# Mutating a minibinder against an XRE-type helix-turn-helix protein

The target was a predicted DNA-binding protein from Pseudomonadota that contains an XRE-type helix-turn-helix domain. The sequence used may cover just one domain.

Target sequence: MEVQTFDDVFDALANTPAEAASMKARADLLGALVAHVKSWGVTQEVAAVRLGVTRPRINDLLRGKLGKFSLDALVDMATAAGLKLEIRIAEAA

Starting minibinder, 91 residues: SSELLKKLAKMKAKSVVKIVTPYLKEALKMELPGRLKALVELIMIVSTLFKNAKDPKDKKTYKELRKKLKKALMSGEKKDIKDIIKYYESQ

The two are predicted to dock like this:
Amino acid sequence: MEVQTFDDVFDALANTPAEAASMKARADLLGALVAHVKSWGVTQEVAAVRLGVTRPRINDLLRGKLGKFSLDALVDMATAAGLKLEIRIAEAA
Amino acid sequence: SSELLKKLAKMKAKSVVKIVTPYLKEALKMELPGRLKALVELIMIVSTLFKNAKDPKDKKTYKELRKKLKKALMSGEKKDIKDIIKYYESQ
Repeated sequence: MEVQTFDDVFDALANTPAEAASMKARADLLGALVAHVKSWGVTQEVAAVRLGVTRPRINDLLRGKLGKFSLDALVDMATAAGLKLEIRIAEAA
Repeated sequence: SSELLKKLAKMKAKSVVKIVTPYLKEALKMELPGRLKALVELIMIVSTLFKNAKDPKDKKTYKELRKKLKKALMSGEKKDIKDIIKYYESQ
């Protein structure tokens, strides 16, 4: 009988299809949001005021610190930026 | 992407990690949106390779590579991508 460590169990759970889908959605949305914010041609301070967040928060966004942004946070920021989100779902096969 | 997965699935993990390096070097040349997409694609490919690998040494290699790629994705830092390249080129 083999006994798995606690770390092995967590590793297996952390790499689920659900985690992969969340990671992809967050990366796509962050990338689009960054491109949109950069298109404004304004300072980070001005962008922060427009989005209702702090300047350090904008800096984290523009540097692509994905680990600091939940999907909910990115949706909130995208909405504040005037972006319309449309979600399409298809069977994976 | 699909062609990349098919190619890599035929190889030992030792060889796969050497082929991933040129893809990471291209990602470093991209603007942030493209760089993030490239990392996600590689993570998804490596996860499939991990799931399908039968050799424990290959599974361990893919698990390690996936962890390094996820770190780079979450940080957004080009340094983390450069560290991956340096690690595998030194082996």

The site spanned a largely helical stretch of the target from D11 to V34 and a short segment from R63 to G67. Helix 3 of the binder rested on target K24, G31, V34 and G64. Helix 4 covered target M23 and L66 and made polar contacts with target D11, N15 and E19.

Nothing here comes from measurement; every structure and outcome is a computed prediction. Each step mutated the best design so far and was compared with it.

## Step 1: L32M/L36M/L73F/S75N

L32M/L36M/L73F/S75N ranked far worse than the starting design. Binder L32 had rested on target V34 and G64, and binder L73 on target M23 and L66, while binder L36 and S75 only grazed the surface. The variant could not be placed reliably on the target, so its contacts were unknown and no single mutation could be blamed.

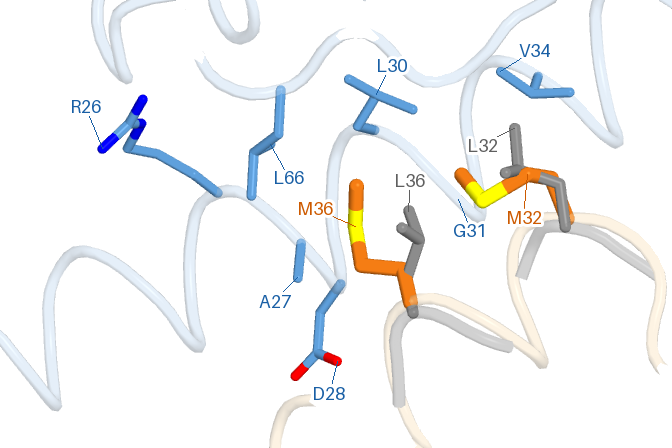
L32M and L36M overlaid on the earlier pose near target A27, L30 and V34, with old side chains gray, new ones orange and target residues blue. In every panel, a dashed line is a polar contact in that particular model; the text counts only contacts that most of the models share.

## Step 2: M74V

M74V was predicted to weaken binding. In binder helix 4, methionine had lain against target M23, L66 and G67, with backbone hydrogen bonds to the last two. Valine kept those bonds but lost the packing on target M23 and L66, probably because its short, branched side chain lacked the reach and offered nothing in exchange.

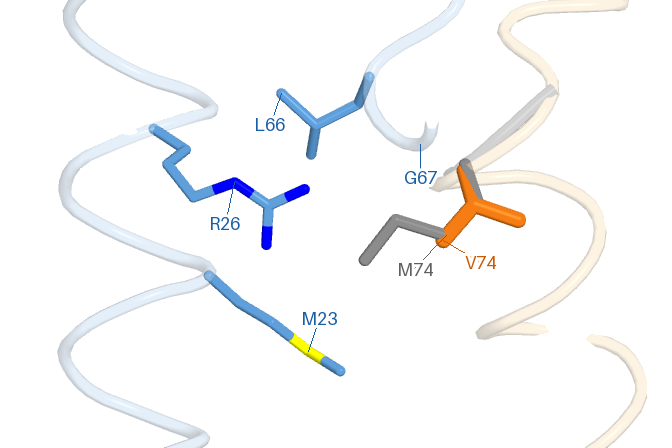
M74V beside target M23, R26, L66 and G67.

## Step 3: S75Y/G76T

S75Y/G76T was expected to reduce affinity sharply. These binder residues, where helix 4 gave way to a loop, had only brushed the target around G64 and K65. No trustworthy pose emerged. Added bulk or the loss of glycine's backbone freedom may have disturbed the turn.

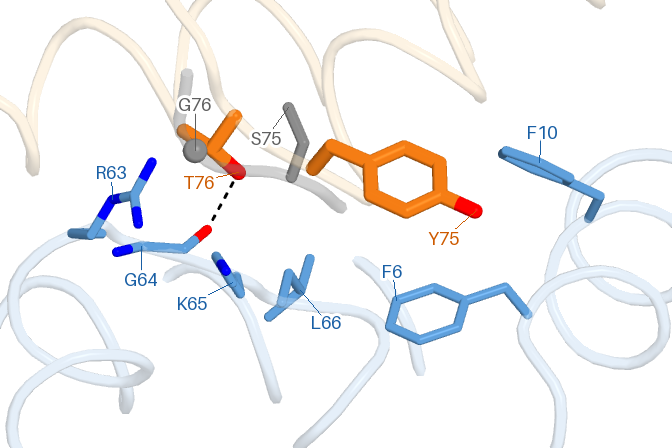
S75Y and G76T near target R63, G64, K65 and L66.

## Step 4: L73Y

With L73Y, the design ranked worse. Tyrosine retained leucine's packing on target M23 and L66 and added a hydrogen bond to the backbone of target M23. Binder L36 and K37 also gained contacts, but binder K70 and M74 came away from target M23, and M74 from target L66 too. The larger ring seemed to fit at its neighbours' expense.

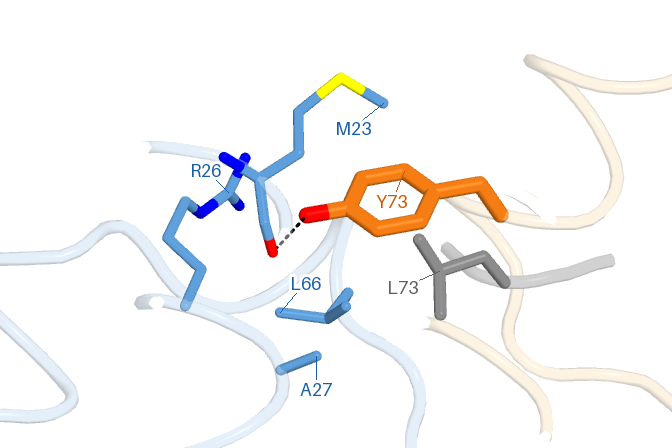
L73Y among target M23, R26, A27 and L66.

## Step 5: L32E/L36P

The L32E/L36P variant was expected to be a far weaker binder. Its position on the target was uncertain, leaving only chemical inference. Glutamate put a charge where binder L32 had met the nonpolar target V34, and proline in place of the lightly engaged binder L36 may have distorted helix 3.

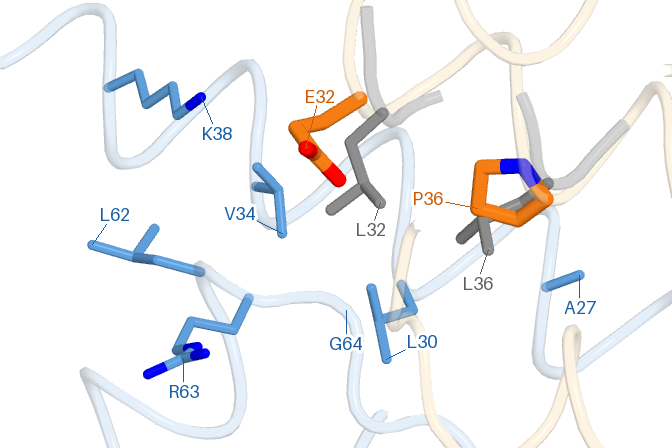
L32E and L36P superimposed on the earlier pose, near target A27, L30, V34 and G64.

## Step 6: R66Y

R66Y was predicted to boost binding. The arginine, in binder helix 4, had leaned on target N15 and hydrogen-bonded to it. Tyrosine made both kinds of contact with target E19, while binder M44 gained packing on target K24. A rigid ring tipped with a hydroxyl plausibly suited glutamate, lying along its carbon chain while donating a bond to its carboxylate. This variant replaced the start as the best design so far.

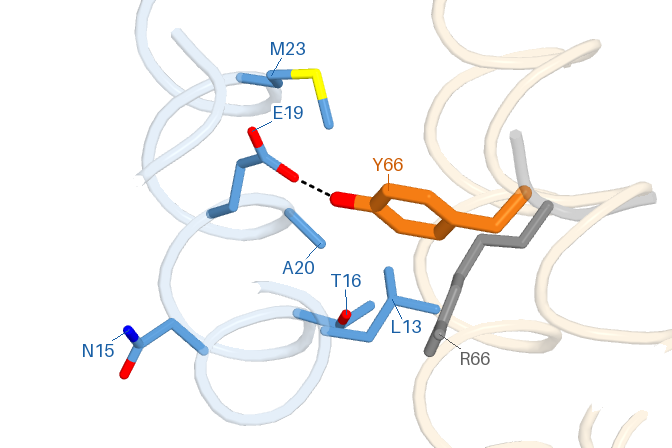
R66Y with target N15, T16, E19 and M23.

## Step 7: Y23R/P33V

Y23R/P33V ranked better, and both mutations were carried forward. Binder position 23, in helix 2, had no lasting target contact before or after. In helix 3, valine sat on target G31 as proline had, and binder Y66 gained contact with target M23. Replacing proline may have steadied the helix, although the two mutations were not tested separately.

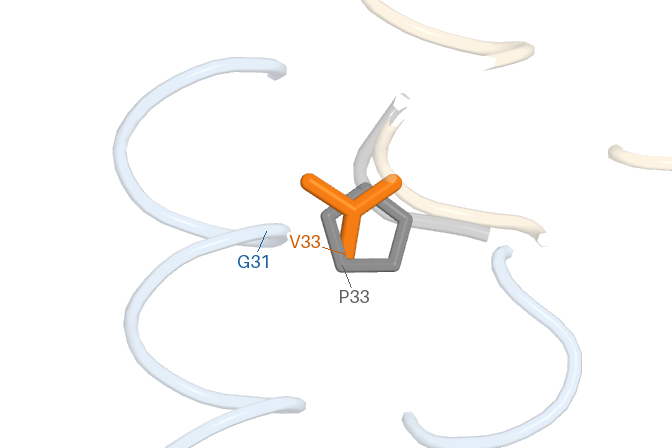
P33V opposite target G31.

## Step 8: K70H/E77Q

K70H/E77Q was predicted to diminish binding. Histidine preserved binder K70's packing on target M23 but not its salt bridge with target E19, and binder Y66 lost its hydrogen bond to that same glutamate. Binder E77, originally paired with target R63, by now only skimmed target K65; glutamine there bonded to the backbone of target R63. Other contacts shifted too, but the loosened hold on target E19 was a plausible cost.

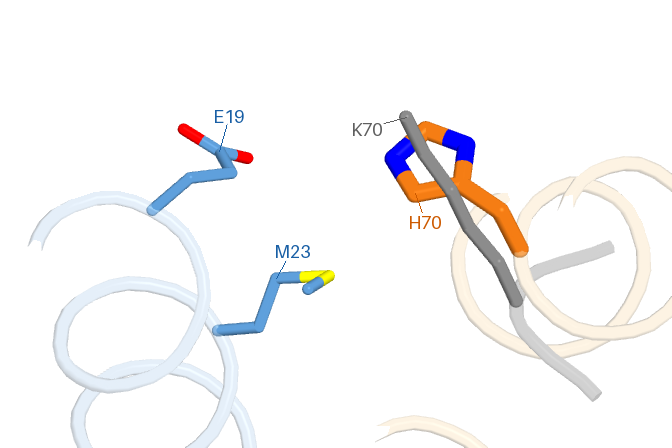
K70H next to target E19 and M23.

## Step 9: T21V/V33I/L36M/G76A

T21V/V33I/L36M/G76A left the ranking about the same and was not kept. Binder position 21, in helix 2, stayed out of the interface. Isoleucine reached target V34 as well as G31, while methionine and alanine turned glancing contacts into packing, the former on target A27 and L30 and the latter on target G64. Binder S75 and E77 also formed polar bonds with target K65. The contacts did not explain why these additions brought no gain.

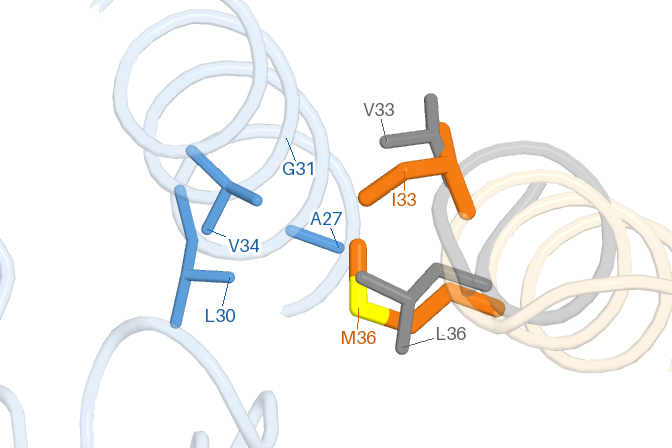
V33I and L36M facing target A27, L30, G31 and V34.

## Step 10: K67R

K67R was expected to leave affinity essentially unchanged. Lysine and arginine at this helix 4 position both made only faint contact with target N15, so the swap preserved the charge and added no interaction. Lysine stayed.

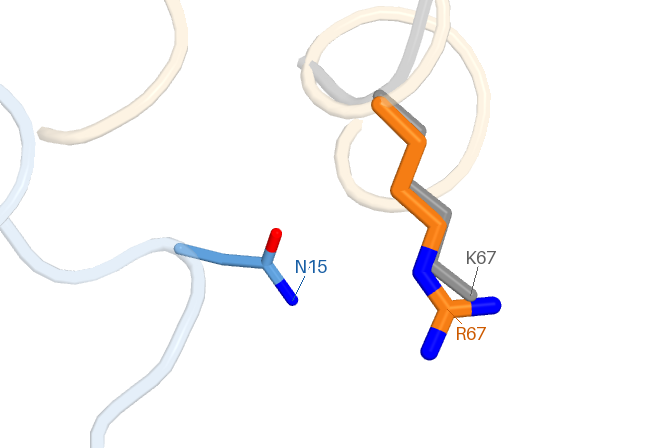
K67R near target N15.

## Step 11: K7E/L36M/S47G/F50L

K7E/L36M/S47G/F50L was expected to enhance affinity and became the best design so far. Binder position 7, in helix 1, made no steady target contact, and binder M36 again settled on target A27 and L30. Further along helix 3, serine's packing on target P17 gave way to a hydrogen bond from glycine's backbone to target T16. Leucine also met target T16, whereas phenylalanine had touched target N15.

Binder Y66 traded its packing on target N15 and M23 for packing on target T16 and a bond to its backbone. The smaller side chains may have allowed a closer fit there, but the credit belonged to all four mutations together.

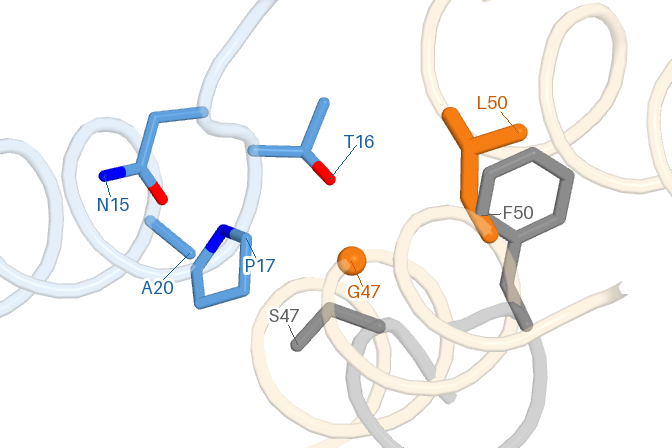
S47G and F50L by target N15, T16, P17 and A20.

## Step 12: M36R/I43G/M44I/E77Y

The design ranked far worse with M36R/I43G/M44I/E77Y. Binder M36 had covered target A27 and L30, binder I43 target A20, and binder M44 target A20 and K24; binder E77 was hardly engaged. No dependable complex was predicted. Adding charge at a nonpolar patch and removing a packing side chain could each have undermined helix 3's fit.

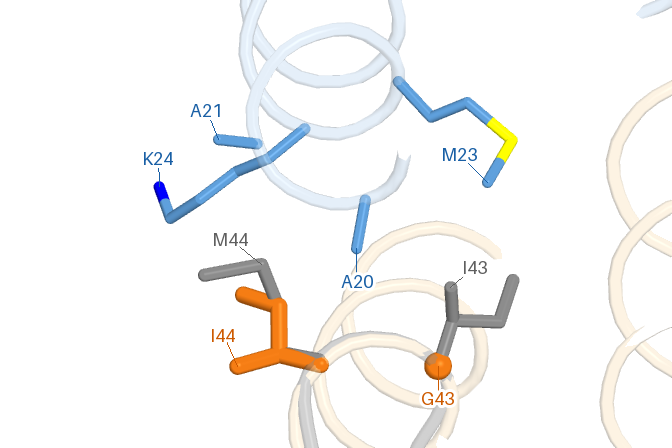
I43G and M44I laid over the earlier pose, with target A20, A21, M23 and K24.

## Step 13: M74E

M74E made little difference to predicted binding and was not adopted. Like valine earlier, glutamate kept the backbone bonds to target L66 and G67 while giving up packing on target M23 and L66. However, it added a salt bridge with target R26 and a hydrogen bond to the backbone of target G67, and binder Y66 regained target M23. These gains may have offset the loss.

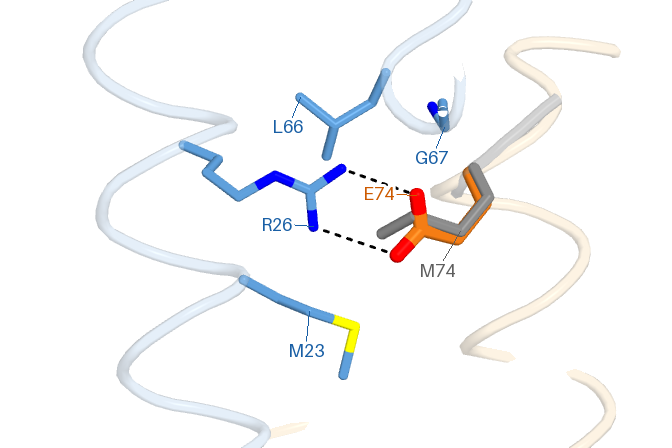
M74E alongside target M23, R26, L66 and G67.

## Step 14: M74L/G76N

M74L/G76N was expected to give a weaker binder. Leucine reproduced methionine's contacts, while asparagine bonded to the backbone of target R63 and pressed on target G64, both of which glycine had scarcely reached. Binder S75 and E77 also engaged target K65. The contacts did not account for the decline, though strain in the binder loop was one possibility.

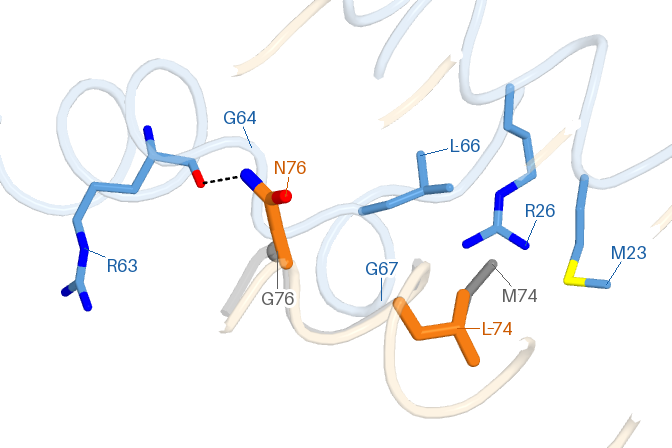
M74L and G76N with target M23, R63, G64, L66 and G67.

## Step 15: L73F

On its own, L73F was predicted to weaken binding greatly. Phenylalanine kept leucine's contacts with target M23 and L66 and added target A27, and binder M36, V40 and I43 gained packing. Yet binder M74 lost target M23, as it had with L73Y. That loss was tolerated in M74E, so it was unlikely to be the whole explanation; an aromatic ring may simply have fitted this space poorly.

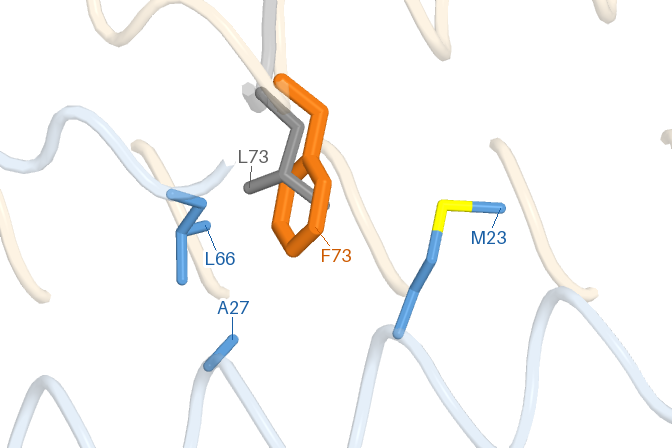
L73F amid target M23, A27 and L66.

## Step 16: L32Y

L32Y ranked far worse. In the best design so far, this helix 3 leucine lay against target R63 and G64, but with tyrosine the binder had no convincing placement. Because glycine has no side chain, leucine was meeting the target's backbone, where there may have been too little room for a ring.

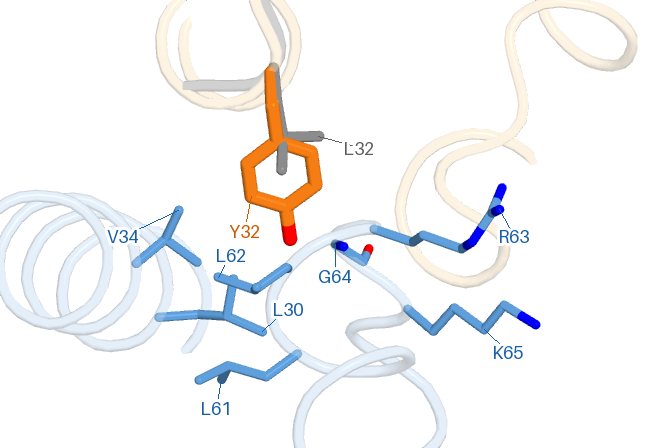
L32Y mapped onto the earlier pose, near target L30, V34, R63 and G64.

## Step 17: M74Q/G76D

M74Q/G76D was expected to reduce affinity severely. Binder M74 had held target M23, L66 and G67, with binder G76 at the fringe of target R63 and G64. The new pose was too uncertain to interpret. Since the similarly shaped glutamate was tolerated at binder position 74, suspicion fell on G76D, although glutamine could not have supplied glutamate's salt bridge.

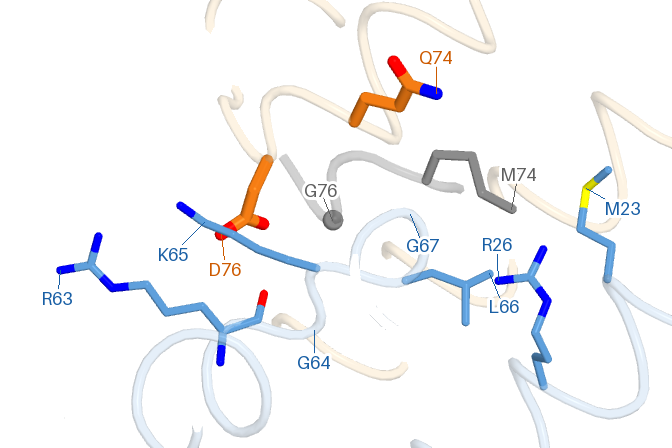
M74Q and G76D near target M23, R26, R63, G64 and L66.

## The resulting design

The best design overall came from step 11 and ranked far better than the start, with a confidently predicted interface. It carried K7E/Y23R/P33V/L36M/S47G/F50L/R66Y.

Final sequence: SSELLKELAKMKAKSVVKIVTPRLKEALKMELVGRMKALVELIMIVGTLLKNAKDPKDKKTYKELYKKLKKALMSGEKKDIKDIIKYYESQ

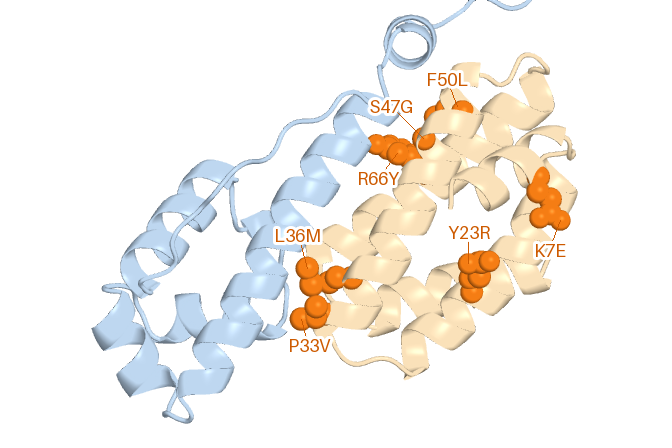
The final complex, with the target pale blue, the binder pale orange and side chains that differ from the start as orange spheres.

## What this target wants from a binder

The predictions favored an aliphatic face on binder helix 3, with L32, V33 and M36 covering target G64, G31, A27 and L30, and binder V40, I43 and M44 covering target A20 and K24. Near target T16, they favored the smaller binder residues G47 and L50, though only as part of a group.

On helix 4, the predictions favored tyrosine at 66, the only mutation to improve the ranking alone, and lysine at 70. Both engaged target E19, while binder K63 paired with target D11. Binder position 73 did best as leucine, against target M23 and L66. Binder position 74 bonded to the target backbone and suited either methionine for packing or glutamate for pairing with target R26.

The predictions argued against aromatic rings at binder positions 32 and 73 and valine at 74. Less directly, through combined mutations, they disfavored charge or proline at 36, charge at 32, glycine at 43, and anything larger than alanine at 76. Extra contacts alone were a poor guide, as several variants gained them and ranked no better.